Interviewer: The target is the crossover junction endodeoxyribonuclease RuvC from Bdellovibrionales.

Target sequence: MIILGIDPGSRFLGYGVVSVQGTKMTPIDYGVLKFDPDVPLSERLQSIGLGVRELFDRYKPEHLSLEKIFLGKNADSAFKMGHARGVVIYESLLANCKVYEYATRVVKKGITGNGGAEKEHVRLVVRNMLQIGPVKSLDASDALAMACFHATQLRMIDLKQRSKQQELA

Starting minibinder: MTAQEILDELEREIDELAERIVALEKKGDEDDEEEIEDLIYRLSNTPMYYNALLYAKENENEEEIDFYIKYFQ

Modelled complex:
């Protein structure tokens, strides 16, 4: 199974790609899509959509892992992130990729044991466990963390789906 | 225990944790909510530990293998 993690932004979009076979997680790729800040948001959203579509075409992920939106005090930043995120979800569904969302605190607790952990600690744990060298982009590192966390949930997700099928039979 | 024996035990633990969570959620008892949260944390952490030990074994890094074996016990 291929999992795509995305850290959405209107200027920088982090991505991380993890292959899962049984319990083994294999980092396949990671990086950042960059978009011109001098271009209006509406035109940047088109570029975001095309860039994300290329990710889906290249890696053909079955699941997308996203962080749940938390609306902070900066409404302008939250607004732009919401637009970028909406484009990502739209492209995912067009590619028949299922969307899964996780609260930041849940991801931090699952990876580090501490829901209040610093993001730097989360990045270090993921990097060390998967034996990845330093990841220059924080956005790519955060996207990898989202993919890895979702991978830890797959056994439970599969059992819930099998349990529903047995109930109907 | 060898590294492979620990990896096999971690696979069994992942299955047991997942089954227990699903069973408790299906029961729907509000008194189980704190237990379910603790199980979900353990389920999230166990595959991470599995992969750390697996990569240490595949890379033949004996210091890391010994570290994770001692940590498991």

Designer: Every structure and binding outcome here comes from prediction, and none from measurement.

Interviewer: In the binder's first helix, E11 hydrogen-bonds to target T23, and A18 rests against target R155 and M156. What's E11Q/A18V likely to do to binding?

Designer: Likely diminish it greatly. Q11 keeps the hydrogen bond and V18 also reaches target L159, but binder K26 loses its salt bridge to target E167. Valine may crowd the helix, though either mutation could be responsible.

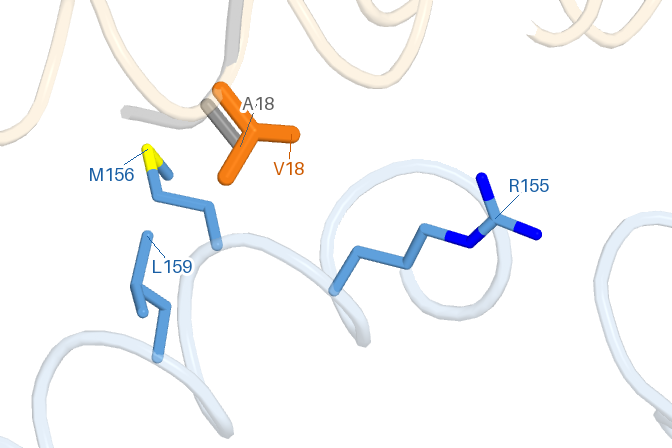
A18V beside target R155, M156 and L159, with the old side chain gray, the new one orange and target residues blue. Here and below, any dashes link polar atoms that lie close in one sampled model; the text follows the consensus of the predictions, so the two can differ.

Interviewer: N45, in the second helix, only grazes target G110 and I111. True or false: N45R would cost the binder some binding.

Designer: False; it gains predicted binding and becomes the current lead. R45 hydrogen-bonds to the backbone of target I111, probably because arginine reaches a carbonyl that asparagine cannot.

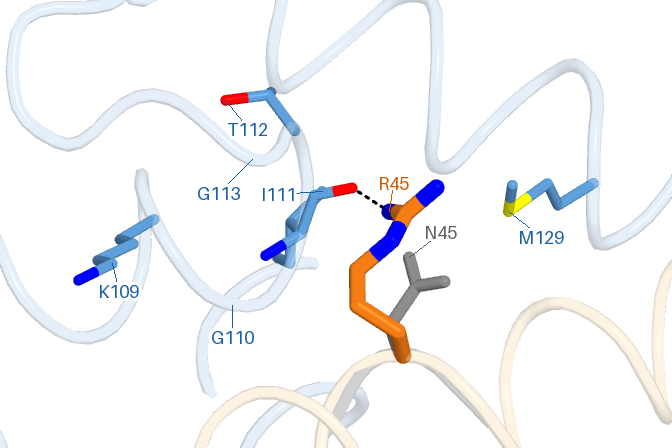
N45R with target G110, I111, T112 and G113.

Interviewer: E11 hydrogen-bonds to target T23, and A52, in the second helix, touches target M129. Predict the outcome of E11D/A52W on complex formation.

Designer: It is predicted to be favoured, so both mutations are carried forward. D11 keeps T23 and adds a salt bridge and backbone hydrogen bond to target R155, while W52 lies against M129. Charge pairing or a larger hydrophobic surface could explain the gain.

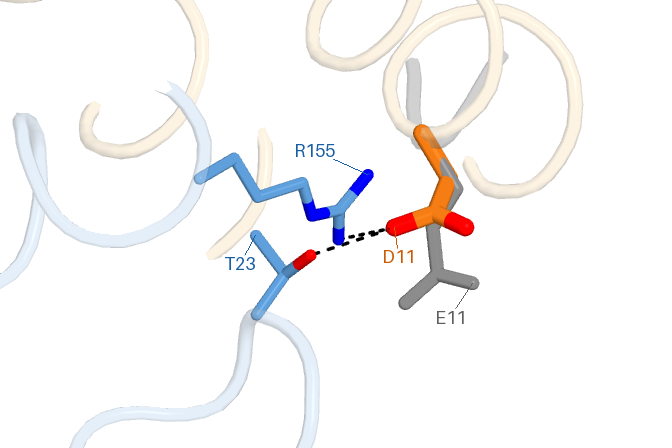
E11D with target T23 and R155.

Interviewer: Y41, in the second helix, sits against target K109 and G113. Is binding enhanced by Y41R?

Designer: No, it is predicted to be diminished, and the lead stands. R41 puts a positive charge beside K109, which probably repels it, and binder R45 loses its hydrogen bond to target G110.

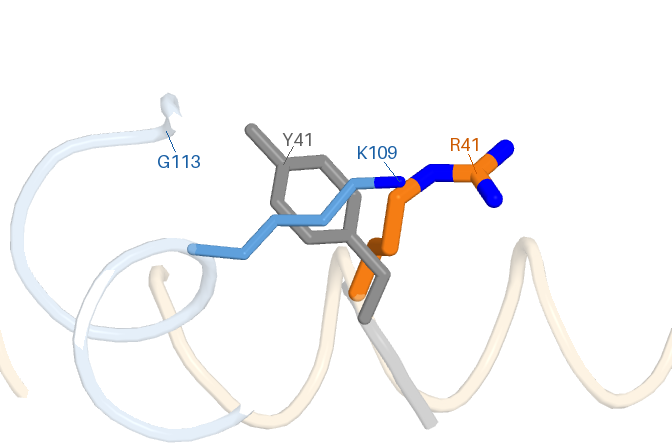
Y41R with target K109 and G113.

Interviewer: I14 touches target T23 and R155, while M48 touches target I111 and M129. What's I14W/M48Y likely to do?

Designer: Likely diminish binding severely. No reliable bound arrangement emerges, so contacts can't explain it. One or both aromatic rings may be too bulky.

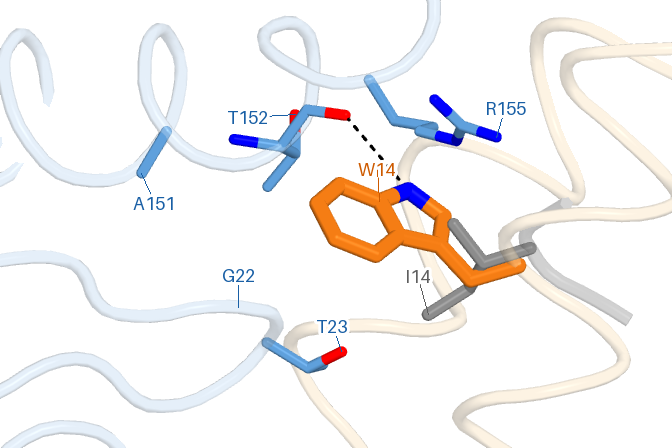
I14W near target T23, T152 and R155.

Interviewer: E58, late in the second helix, forms a salt bridge with target K24. True or false: E58I would cost some binding.

Designer: False; predicted binding is retained, and the lead is unchanged. I58 hardly reaches K24, which suggests the bridge contributes little.

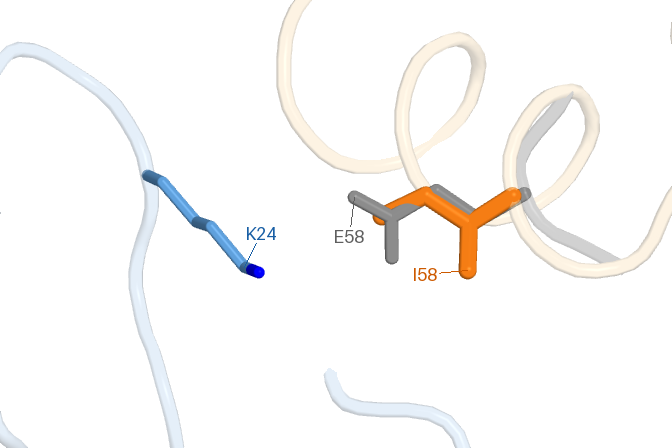
E58I with target K24.

Interviewer: In the first helix, A18 meets target R155 and M156, and E25 pairs with target K160. Predict the outcome of A18E/E25R.

Designer: Complex formation is predicted to be strongly disfavoured, with no dependable placement of the binder. Glutamate may not fit alanine's space, and arginine would face a like charge in K160. These effects can't be separated.

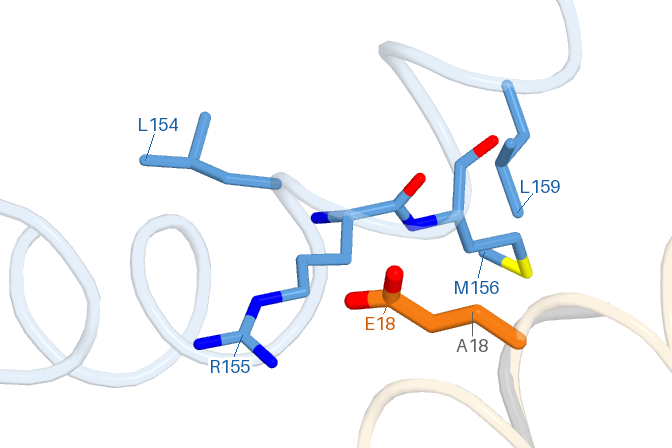
A18E laid onto the earlier design's pose, near target R155, M156 and L159.

Interviewer: N51 hydrogen-bonds to the backbone of target T23 and M25, and E58 pairs with target K24. Is binding enhanced by N51R/E58D?

Designer: No, the prediction is far worse. R51 trades those bonds for one to the backbone of target L130, and D58 makes no lasting contact. Since E58I is tolerated, I suspect the loss of asparagine's close backbone pairing.

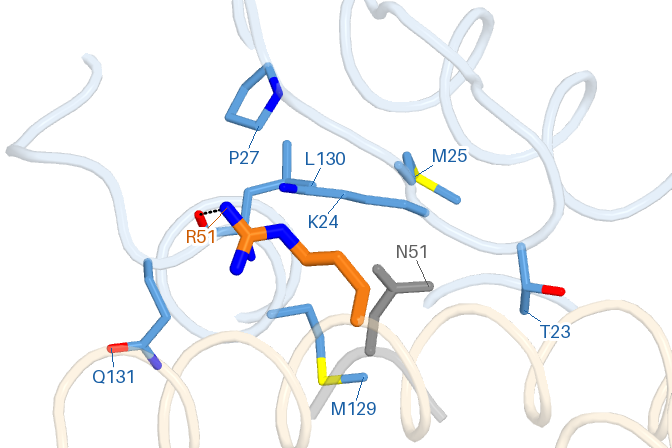
N51R with target T23, M25 and L130.

Interviewer: I14 contacts target T23 and R155, and P47, in the second helix, contacts target T152. What's I14V/P47S likely to do?

Designer: Likely nothing, so the lead stays. V14 keeps R155 and S47 keeps T152. These small side chains apparently fit, with nearby contacts rearranging for no net gain.

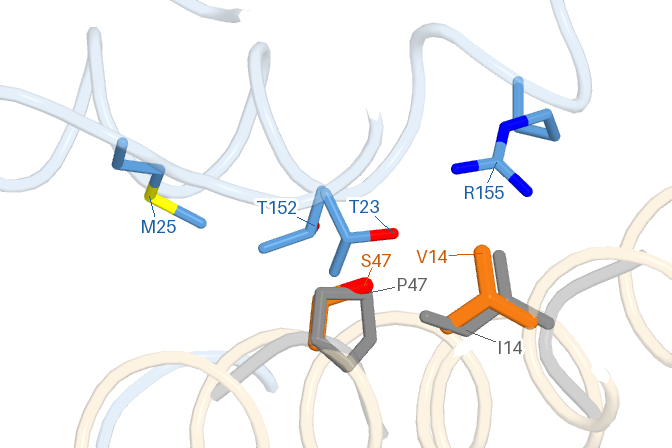
I14V/P47S with target T23, M25, T152 and R155.

Interviewer: Y41 lies against target K109 and G113, and P47 against target T152. True or false: Y41R/P47R would cost some binding.

Designer: True, the predicted loss is large, and no convincing complex forms. Y41R alone does less harm, so P47R probably adds to it, perhaps by forcing a long, charged side chain into a tight space.

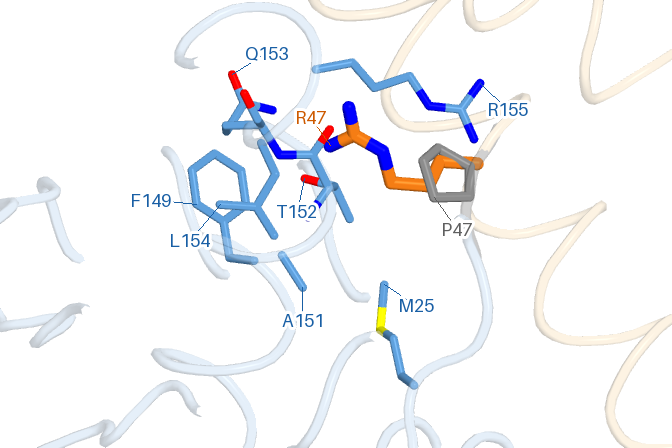
P47R laid onto the earlier design's pose, near target M25, T152 and R155.

Interviewer: I21 touches target M156, and R45 hydrogen-bonds to the backbone of target G110 and I111. Predict the outcome of I21T/R45K.

Designer: Complex formation is predicted to be disfavoured, so neither is kept. T21 still touches M156, but K45 merely brushes target residues 110 to 113. Charge alone may not replace arginine's branched hydrogen-bonding group, although the more polar threonine could also hurt.

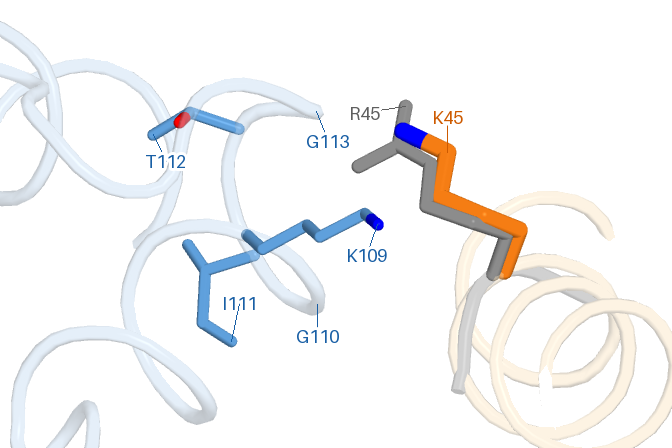
R45K with target G110, I111, T112 and G113.

Interviewer: With Y41 on target K109 and G113, and P47 on target T152, is binding enhanced by Y41I/P47V?

Designer: Yes, it is predicted to be enhanced, making this the current lead. I41 keeps K109, V47 keeps T152, and binder E37 gains a salt bridge to target R105 and contact with V106. Compact hydrophobic residues may seat the helix better, and removing proline may steady it, but neither mutation is isolated.

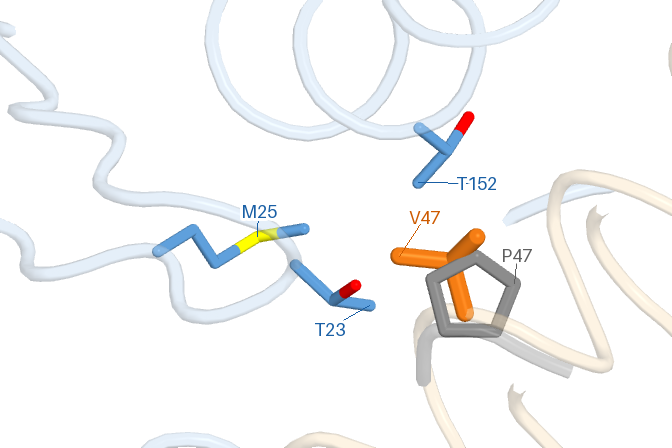
P47V with target T23, M25 and T152.

Interviewer: The backbone of I40 hydrogen-bonds to target Q153, and V47 touches target T152. What's I40Y/V47D likely to do?

Designer: Likely diminish binding sharply. Y40 adds contacts with target Y102, F149 and M156, yet the binder's first helix loses some hold on target T23 and R155. D47 remains against T152, where burying a charge may be costly, though the tyrosine could also displace the binder.

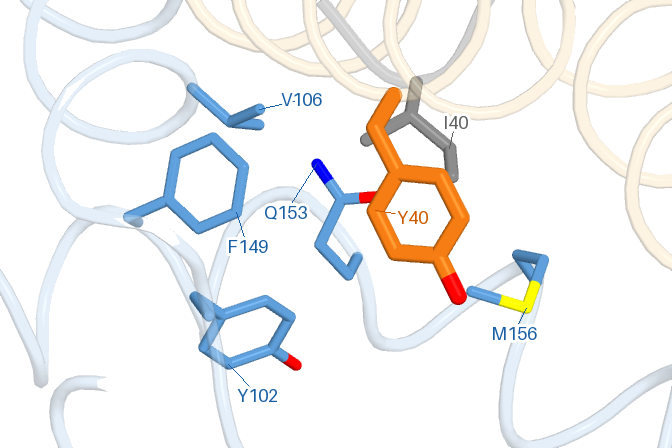
I40Y with target Y102, F149, Q153 and M156.

Interviewer: M48 touches target M25, I111, M129 and T152. Y55 lies along target K24, L130 and Q131, hydrogen-bonding to T26 and the M25 backbone. True or false: M48V/Y55N would cost some binding.

Designer: False; binding is expected to hold, and the lead stays. V48 keeps only M129, while N55 hydrogen-bonds to Q131 and the M129 backbone. Those bonds may offset the lost packing.

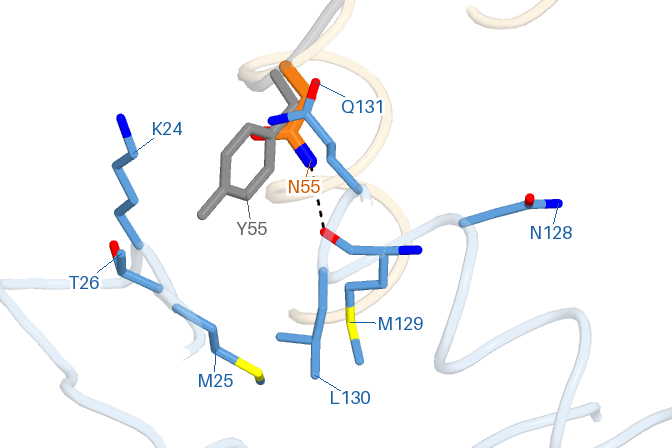
Y55N with target M25, M129, L130 and Q131.

Interviewer: Starting again from Y55 and those same contacts, predict the outcome of Y55N alone.

Designer: It is predicted to leave complex formation unaffected, and isn't kept. N55 again bonds to target M129 and Q131, so the ring seems replaceable. The comparison also suggests that M48V makes little difference.

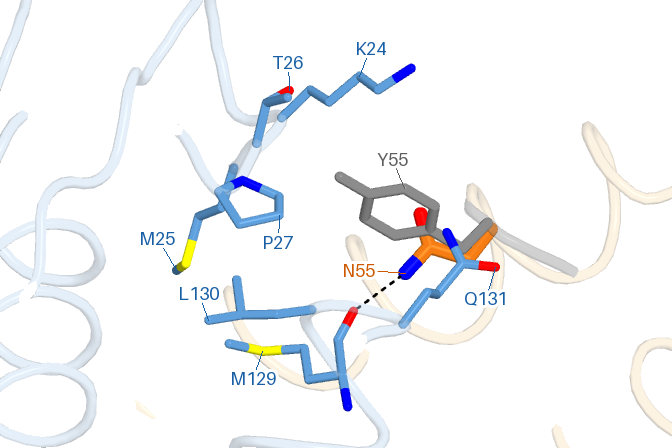
Y55N with target K24, T26, M129 and Q131.

Interviewer: W52 rests on target M129. Is binding enhanced by W52L?

Designer: No, it is essentially unaltered in the prediction, and tryptophan stays. L52 covers M129 too, so a medium-sized hydrophobic side chain appears sufficient.

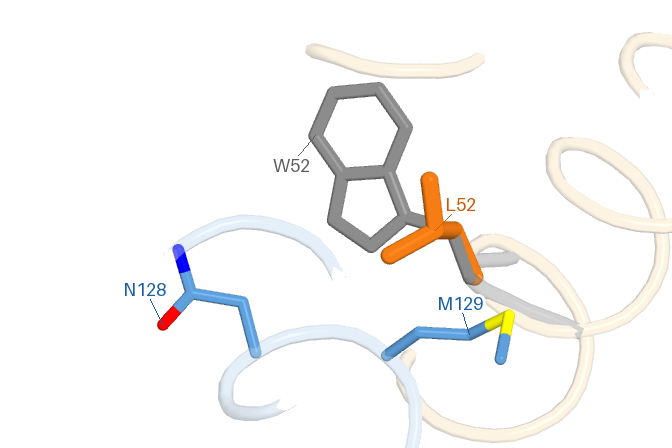
W52L with target N128 and M129.

Interviewer: E19 touches target L159, while E37 pairs with target R105 and touches V106. What's E19F/E37A likely to do?

Designer: Likely nothing, leaving the lead in place. F19 lies against L159, and A37 has no consistent partner. Either the salt bridge matters little or the phenylalanine compensates.

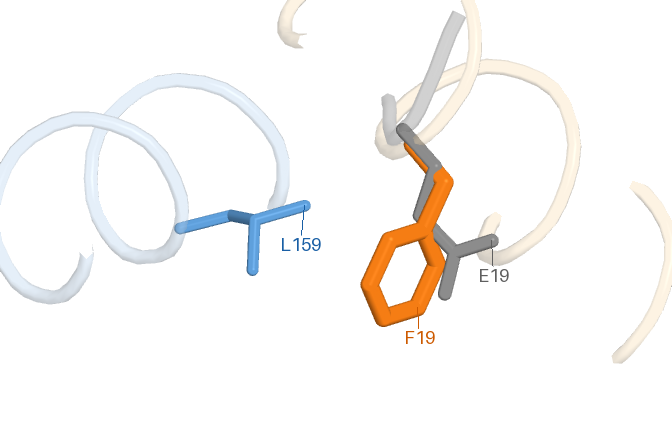
E19F with target L159.

Interviewer: Which design is best overall?

Designer: The one carrying E11D/Y41I/N45R/P47V/A52W. Its interface is confidently modelled, and its predicted binding is far better than the start's.

Final sequence: MTAQEILDELDREIDELAERIVALEKKGDEDDEEEIEDLIIRLSRTVMYYNWLLYAKENENEEEIDFYIKYFQ

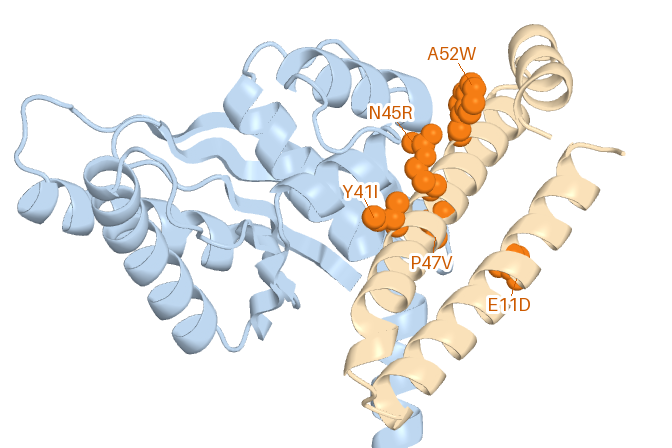
The whole final complex, with the target pale blue, the binder pale orange and side chains that differ from the start as orange spheres.

Interviewer: What does this target want from a binder?

Designer: The predictions favour a first helix with acidic D11 and D15 facing target R155, E25 facing target K160, and small A18 and hydrophobic I21 against target M156. On the second helix, they favour arginine at 45 for the backbone around target I111, the clearest single gain. They also favour compact, uncharged residues at 41 and 47, asparagine at 51 for the target's T23 and M25 backbone, and hydrophobic residues at 48 and 52 over target M129. Binder positions 55 and 58 look more forgiving.

They disfavour a positive charge at 41, beside target K109. Less certainly, because these mutations come in pairs, they argue against charge at 47, arginine at 25 or 51, lysine at 45, and added bulk at 14, 18, 40 or 48.